# Designing a nanobody against a Clostridium DUF1904 protein

The most distinctive residue at this site is a glutamate in a loop just beyond a helix, where it offers both a negative charge and a short hydrocarbon stretch to lean on. It belongs to a DUF1904 domain-containing protein from Clostridium, and the binder was a 117-residue nanobody. All structures and binding outcomes here are computer predictions, not measurements.

Target sequence: MPQIKIRGLKESEVCKISKDMVDELQTLLKCPREYFTIELIPTTLIKDGEVVAPYAFVEIGWFDRGQQTQDMVAGIVTKHVLETGHESVDIMFTAFKESSYYENGMHF

Starting nanobody: EVQLVESGGGLVQPGGSLRLSCAASGGTSNTIFMGWFRQAPGKEREFVAAIIIIVGIPAYADSVKGRFTISADNSKNTAYLQMNSLKPEDTAVYYCAKQETGRRRDWGQGTLVTVSS

Folding the sequences together gives this model.
């Protein structure tokens, strides 16, 4: 259940990369395509009392599959975000606990 | 401390080619990113091309796909940017950038590329 939350990109940029990015992630993770969700989160960034330009930041919630797989996911996402012209991207992973994730009233 | 030295910039006619080099020295950690950015007069610095080292995949900005190729020679600690079919809009100062695990990105001094007839 990879849940991808994106900040600091435009809607047009996310739409442009989403298909190819999910294709590559699906090939790596070998899970059903419907497990992938992408959300664009509108963000206003504040620094020292002023509104500043946001930076590209991606949060990935998932059931952990080990450090090597995590590094490969981060690499794929980094490639696609940089190809939109952004100078950098930060990526943070949040691992789901099976006992804390519920679908239709039943946890995993 | 990582030091980056770019070379290979110059004046070239539209449709021409240039090859940029970035020699890296120093460093204490594994490289995770190595790439090229550019800044045209009056514009913000923008991404051009990179190698995402940990997964070994290249990335290219849309404006250069099919025309530019990034490569590296690990034995020489050097990255290259082959620039073909150059256009006037490719005119910029080209900066090499490298990032090691757990450290901020390091930048070179830049090399000027001018594409003009």
């Amino acid at each position: 259940m990879p849940q991808i939350k994106i900040r600091g990109l435009k809607e047009s940029e996310v739409c442009k990369i989403s298909k190819d990015m999910v294709d590559e992630l699906q090939t790596l993770l070998k899970c059903p395509r419907e497990y992938f969700t992408i959300e664009l989160i509108p963000t206003t960034l504040i620094k020292d009392g002023e509104v500043v330009a946001p930076y590209a930041f991606v949060e990935i919630g998932w059931f952990d599959r080990g450090q090597q797989t995590q590094d490969m996911v981060a690499g794929i996402v980094t490639k696609h975000v940089l190809e939109t012209g952004h100078e950098s991207v930060d990526i943070m992973f949040t691992a789901f606990k099976e006992s804390s994730y519920y679908e239709n009233g039943m946890h995993f | 401390e990582v030091q980056l030295v770019e070379s290979g910039g110059g004046l070239v006619q539209p449709g021409g080619s240039l090859r940029l080099s970035c020699a890296a020295s120093g460093g204490t950690s594994n490289t995770i990113f190595m790439g090229w950015f550019r800044q045209a007069p009056g514009k913000e610095r923008e991404f051009v091309a990179a190698i995402i080292i940990i997964v070994g995949i290249p990335a290219y900005a849309d404006s250069v796909k099919g025309r530019f190729t990034i490569s590296a020679d690990n034995s020489k600690n050097t990255a290259y940017l082959q620039m073909n079919s150059l256009k006037p809009e490719d005119t910029a100062v080209y900066y090499c950038a490298k990032q090691e695990t757990g450290r901020r990105r390091d930048w070179g001094q830049g090399t000027l590329v001018t594409v003009s007839s």

Numbering runs sequentially along each chain, not by an antibody scheme. That glutamate, target Glu87, initially met the binder's framework residues Phe37, Arg45 and Trp107, along with Arg105 of CDR3. The binder's CDR2 lay along the helix running from target Asp71 to Glu83. Each candidate was built on and compared with the baseline, meaning the best design up to that point.

## CDR1 and the edge of the helix

Thr31Ile ranked higher than the starting design and became the baseline. This CDR1 position made no steady target contact as either residue. Elsewhere, binder Val55 gained target Asp71 and binder Ile57 gained target Gly75, while binder Phe33 loosened from target Leu82. A small shift in how the loops sat may explain the gain.

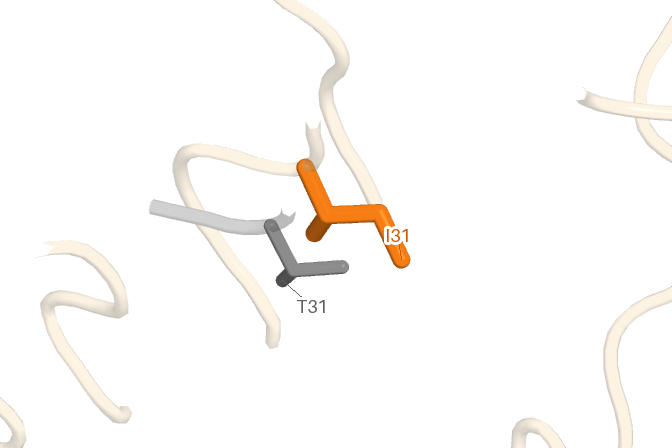
Thr31Ile, with no target residue close enough to draw; in the close-ups, old side chains are gray, new ones orange and target residues blue. Dashes in these pictures mark polar contacts in a single prediction; a bond that most other predictions lack is treated as absent in the text.

Phe33Trp/Ala59Asn ranked far lower. Binder Phe33 had only grazed target Leu82, whereas Ala59 in CDR2 had rested against target Lys79 and Glu83. Both replacements were larger, so crowding was plausible, but no reliable binding pose emerged to confirm it.

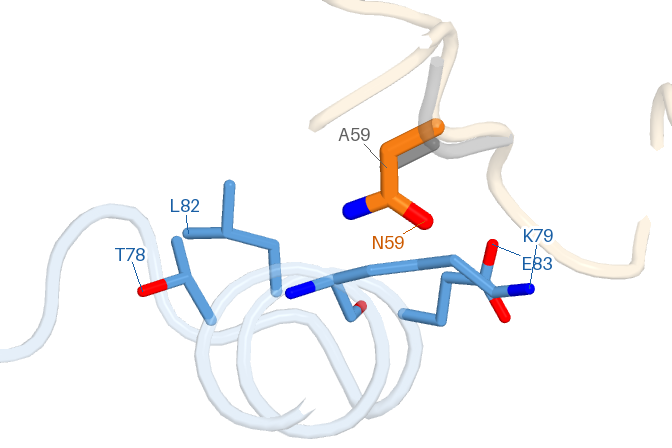
Ala59Asn, laid onto the earlier design's pose, with target Thr78, Lys79, Leu82 and Glu83.

With Phe33Ile/Val55Gly/Arg105Glu, predicted affinity was much lower, and the nanobody could not be placed with confidence. Besides changing Phe33, this removed the valine side chain that had covered target Asp71 and Met72. It also put an acid where binder Arg105 had hydrogen bonded to the backbone of target Glu87, itself acidic. Any of these could have contributed.

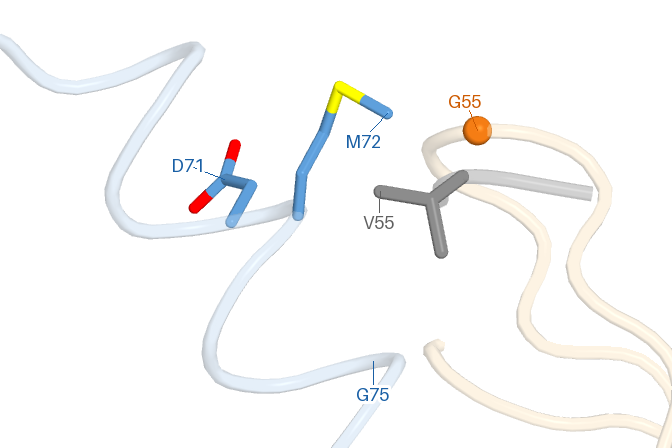
Val55Gly beside target Asp71, Met72 and Gly75.

Phe33Tyr/Ile52Thr/Pro58Ala also underperformed badly in silico, with no dependable pose. In the baseline, binder Ile52 had lain against target Thr78 and Lys79, while Pro58 only brushed Lys79 and Glu83. Threonine offered less hydrocarbon for that packing and alanine could have relaxed the loop, but neither effect was separable from the added hydroxyl at 33.

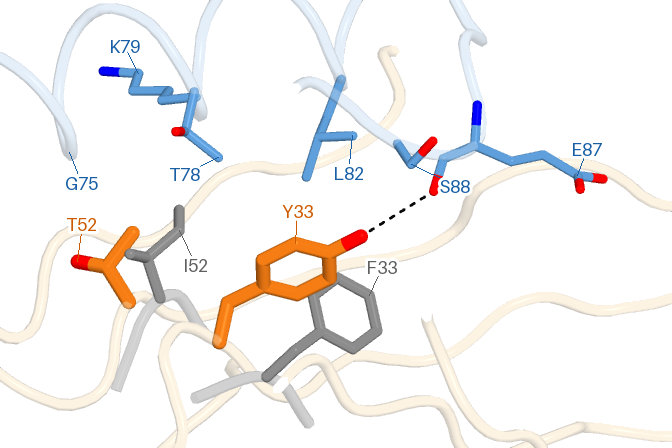
Ile52Thr and Phe33Tyr, with target residues including Gly75, Thr78, Lys79 and Leu82.

Phe33Arg, on its own, was predicted to bind far worse. A light touch on target Leu82 gave way to no convincing pose at all. Since tryptophan, isoleucine and tyrosine had also appeared in much lower-ranking candidates, I infer that the phenylalanine mattered beyond its direct contact, perhaps by supporting the neighboring loops.

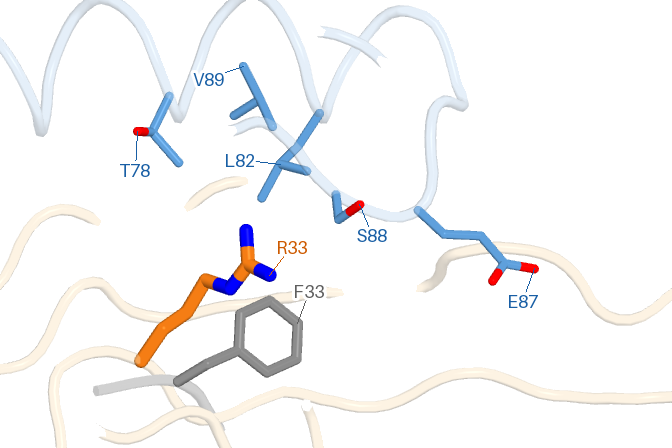
Phe33Arg near target Thr78, Leu82, Glu87, Ser88 and Val89.

## CDR2 along the helix, CDR3 at the loop

Ile54Phe/Ile57Leu/Arg105Ser ranked lower. Binder Phe54 kept the isoleucine's contact with target Asp71, and Leu57 held target Gly75 and Ile76 but let go of Lys79. Ser105 lost the hydrogen bond to the target Glu87 backbone, probably for lack of reach. A new salt bridge from binder Arg104 to target Asp90 was evidently not enough to compensate.

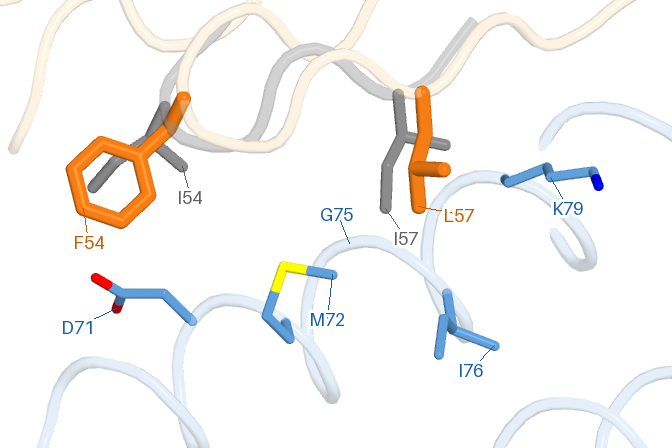
Ile57Leu and Ile54Phe with target Asp71, Met72, Gly75, Ile76 and Lys79.

Predicted affinity was far lower for Val55Thr/Ile57Leu, which yielded no trustworthy pose. The original pair had covered the target helix from Asp71 and Met72 through to Lys79. Threonine is shaped like valine but trades a methyl for a hydroxyl, which may have suited the methionine poorly, though the leucine could share the responsibility.

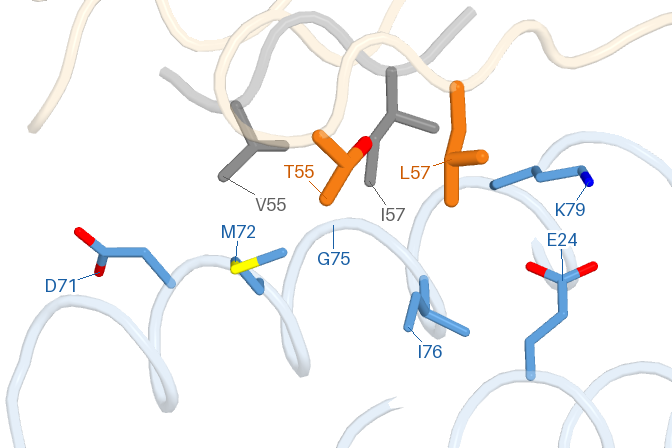
Ile57Leu and Val55Thr, with target residues including Asp71, Met72, Gly75, Ile76 and Lys79.

Ile54Met/Val55Gly likewise ranked much lower, its placement left uncertain. Both original binder residues had leaned on target Asp71, and Val55 on Met72 too. Replacing two stiff, beta-branched residues with flexible ones may have loosened the tip of CDR2 as well as removing packing surface.

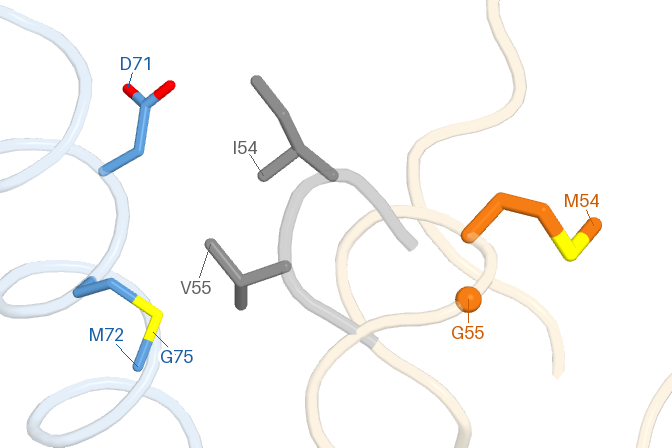
Val55Gly and Ile54Met, laid onto the earlier design's pose, with target Asp71, Met72 and Gly75.

Ile52Leu/Pro58Arg outperformed the baseline in silico, and both mutations were carried forward. Binder Leu52 sat against target Gly75 and Thr78, where isoleucine had met Thr78 and Lys79. Glycine leaves a shallow hollow on a helix, and leucine, branching farther from the backbone, may have fitted it better. Arg58 only skimmed target Lys79 and Glu83, as proline had, and binder Ile54 eased off Asp71. Neither mutation was tested alone, so the credit stays with the pair.

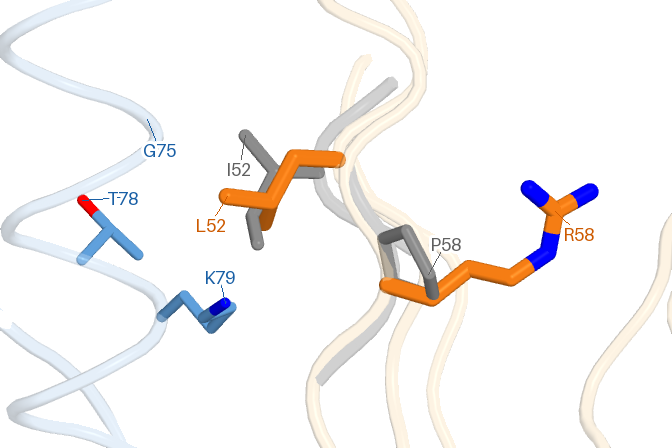
Ile52Leu and Pro58Arg near target Gly75, Thr78 and Lys79.

Ile54Thr/Thr101Pro/Arg105Leu was predicted to bind worse. Binder position 54 lost its faint touch on target Asp71, and position 101 made no steady contact before or after. The clearest loss was the hydrogen bond from position 105 to the target Glu87 backbone, which a leucine side chain cannot make. That echoed the serine variant, although the proline might also have altered CDR3.

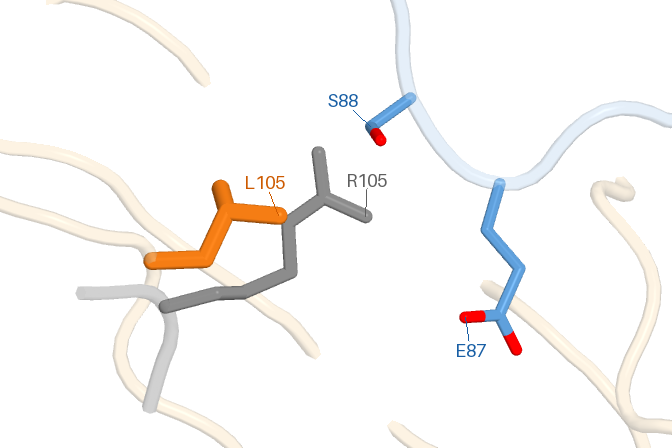
Arg105Leu beside target Glu87 and Ser88.

Val55Tyr/Arg58Tyr ranked far lower. Binder Tyr55 kept target Asp71 and reached Ala74 and Gly75, but gave up Met72, suggesting that the ring could not sit where valine had. Tyr58 stayed as marginal to target Lys79 and Glu83 as the arginine had been.

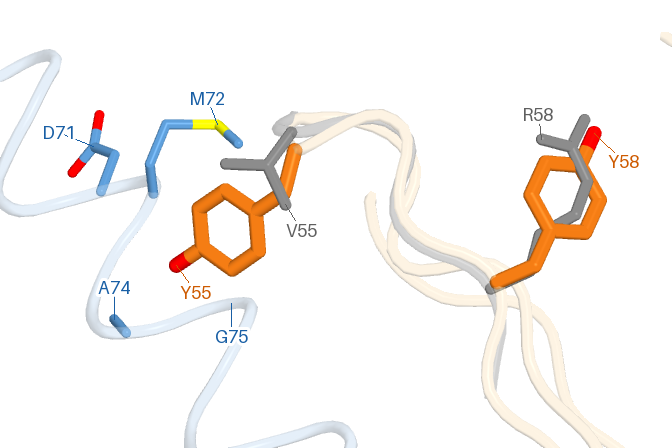
Val55Tyr and Arg58Tyr with target Asp71, Met72, Ala74 and Gly75.

Ile57Leu/Ala59Gly brought a large drop in predicted affinity. Binder Leu57 again held target Gly75 and Ile76 without Lys79, and Gly59, lacking alanine's methyl, hardly reached Lys79 or Glu83. Binder Leu52 picked up Lys79, but apparently could not replace the packing lost along the lysine's hydrocarbon stem.

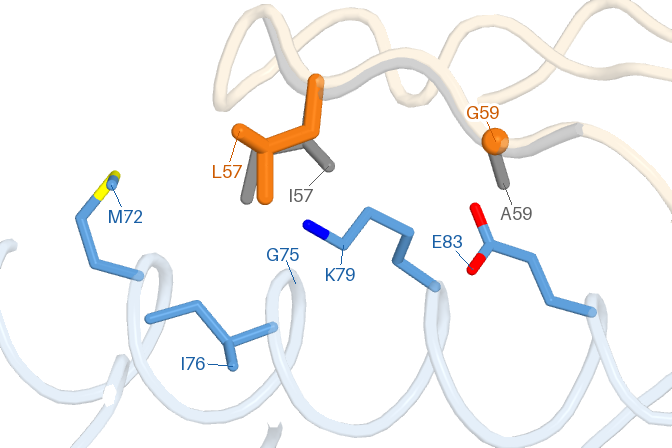
Ile57Leu and Ala59Gly with target Met72, Gly75, Ile76, Lys79 and Glu83.

## CDR1 and CDR3 around the rim

Asn30Asp/Ile32Tyr/Thr101Arg ranked higher, and this triple mutant became the baseline. None of these binder positions, two in CDR1 and one in CDR3, touched the target steadily before or after. The contacts therefore do not explain the result. An effect on loop shape is possible, but cannot be assigned to any one mutation.

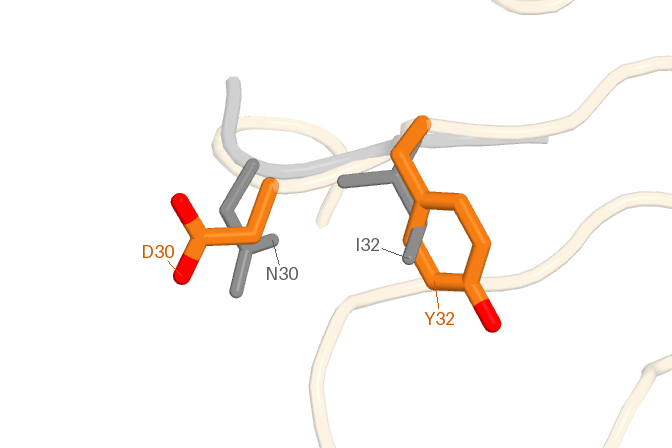
Asn30Asp and Ile32Tyr, with no target residue near enough to draw.

## The helix-facing side of CDR2

Val55Ile was predicted to bind far worse. The isoleucine kept target Asp71 and Met72 and even added Gly75, so no lost contact accounts for it. Together with the glycine, threonine and tyrosine variants, it suggests a spot closely matched to valine's size and nonpolar character, where one extra carbon could disturb the fit.

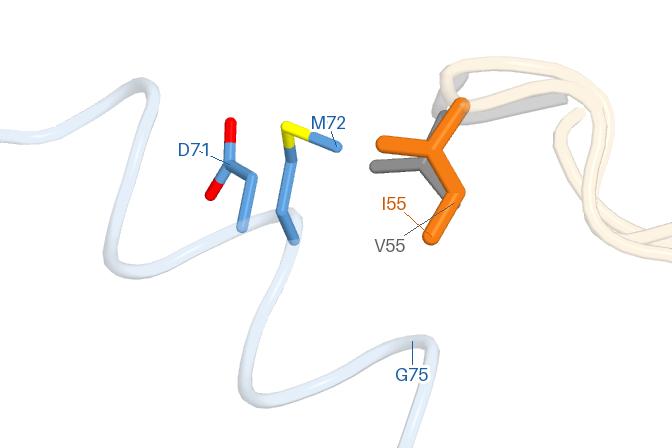
Val55Ile against target Asp71, Met72 and Gly75.

Ala50Ile underperformed by a wide margin in silico. Alanine, at the base of the binder's CDR2, had scarcely reached target Leu82, while isoleucine pressed against it. Pairing two hydrophobic side chains sounds attractive, but the added bulk may have crowded nearby binder residues or hindered the helix from settling.

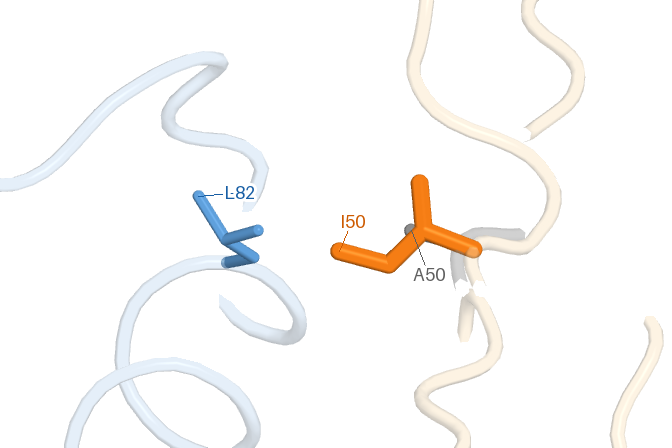
Ala50Ile next to target Leu82.

For Ile57Tyr, predicted affinity was much lower. The binder's tyrosine stayed on target Gly75 and Ile76 but lost Lys79, just as leucine had. This single mutation was the cleanest evidence that isoleucine's shape mattered, probably because it could span the glycine hollow and the side chains bordering it.

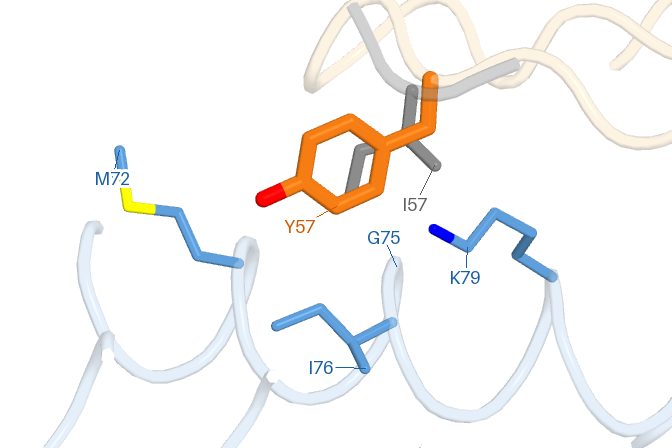
Ile57Tyr with target Met72, Gly75, Ile76 and Lys79.

Ile57Met/Arg58Gly/Arg105Lys ranked far below the baseline. Binder Met57 kept target Gly75 and Ile76 but exchanged Lys79 for Met72, and Gly58 remained peripheral. Lys105 preserved the positive charge yet only grazed target Glu87 and Ser88, without the backbone hydrogen bond. Charge alone did not seem to reproduce arginine's role, though its share of the drop is unknown.

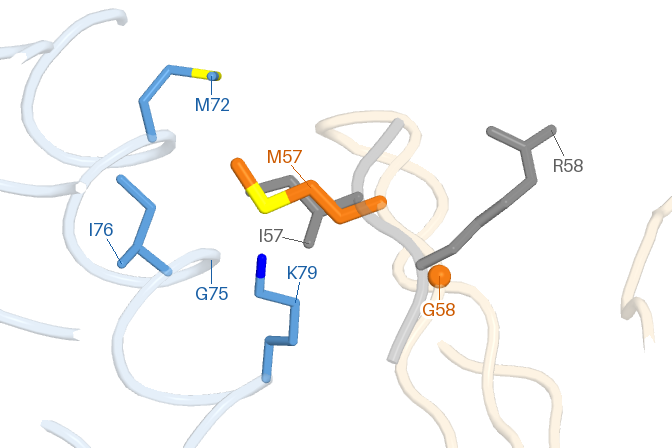
Ile57Met and Arg58Gly near target Met72, Gly75, Ile76 and Lys79.

Ala50Val/Ile57Trp/Ala59Lys was predicted to bind much worse, and no credible pose was found. All three binder side chains grew, at positions that had faced the target helix between Gly75 and Glu83. Crowding is a reasonable guess, and the new lysine could also have been repelled by target Lys79.

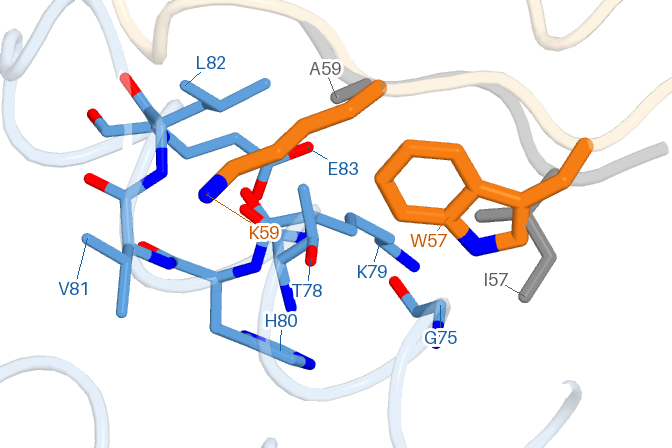
Ile57Trp and Ala59Lys, laid onto the earlier design's pose, with target residues including Gly75, Lys79, Leu82 and Glu83.

## The whole interface

The best design carried Asn30Asp/Thr31Ile/Ile32Tyr/Ile52Leu/Pro58Arg/Thr101Arg. It ranked far higher than the starting nanobody, and its interface was predicted with moderate confidence.

Final nanobody: EVQLVESGGGLVQPGGSLRLSCAASGGTSDIYFMGWFRQAPGKEREFVAAILIIVGIRAYADSVKGRFTISADNSKNTAYLQMNSLKPEDTAVYYCAKQERGRRRDWGQGTLVTVSS

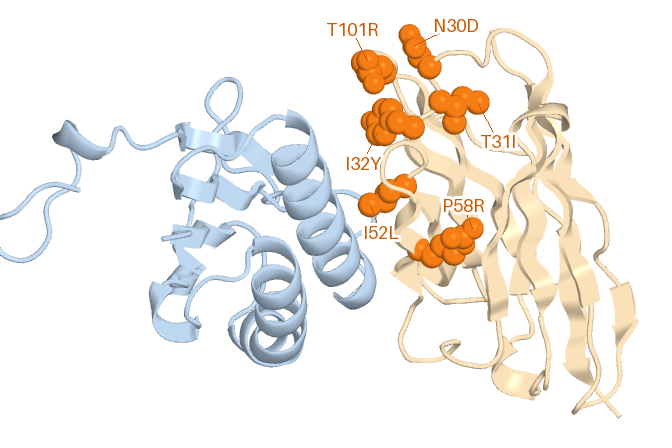
The final complex, with the target pale blue, the binder pale orange and side chains that differ from the start as orange spheres.

Along the target helix, the predictions favor compact aliphatic side chains in the binder: Leu52 over Gly75 and Thr78, Val55 on Asp71 and Met72, Ile57 across Gly75, Ile76 and Lys79, and Ala59 against Lys79 and Glu83. They also favor a small Ala50, an unchanged Phe33, and Arg105 for its hydrogen bond to the target Glu87 backbone, although the changes at 52, 59 and 105 were never tested alone.

The binder's framework, which was never mutated, supplied the rest. Phe37 lay against target Glu87 and Phe47 against Leu82, Glu83 and Gly85, while Tyr60 made a backbone hydrogen bond to Glu83. Salt bridges joined binder Arg45 to target Glu87, binder Asp62 to target Lys16, and binder Lys65 to target Glu83.

The predictions argue against extra bulk at binder positions 50, 55 and 57, even when it adds contact, and against giving up the packing on target Lys79 or the hydrogen bond at Glu87. They favor keeping that close-fitting core and exploring the loop positions around it.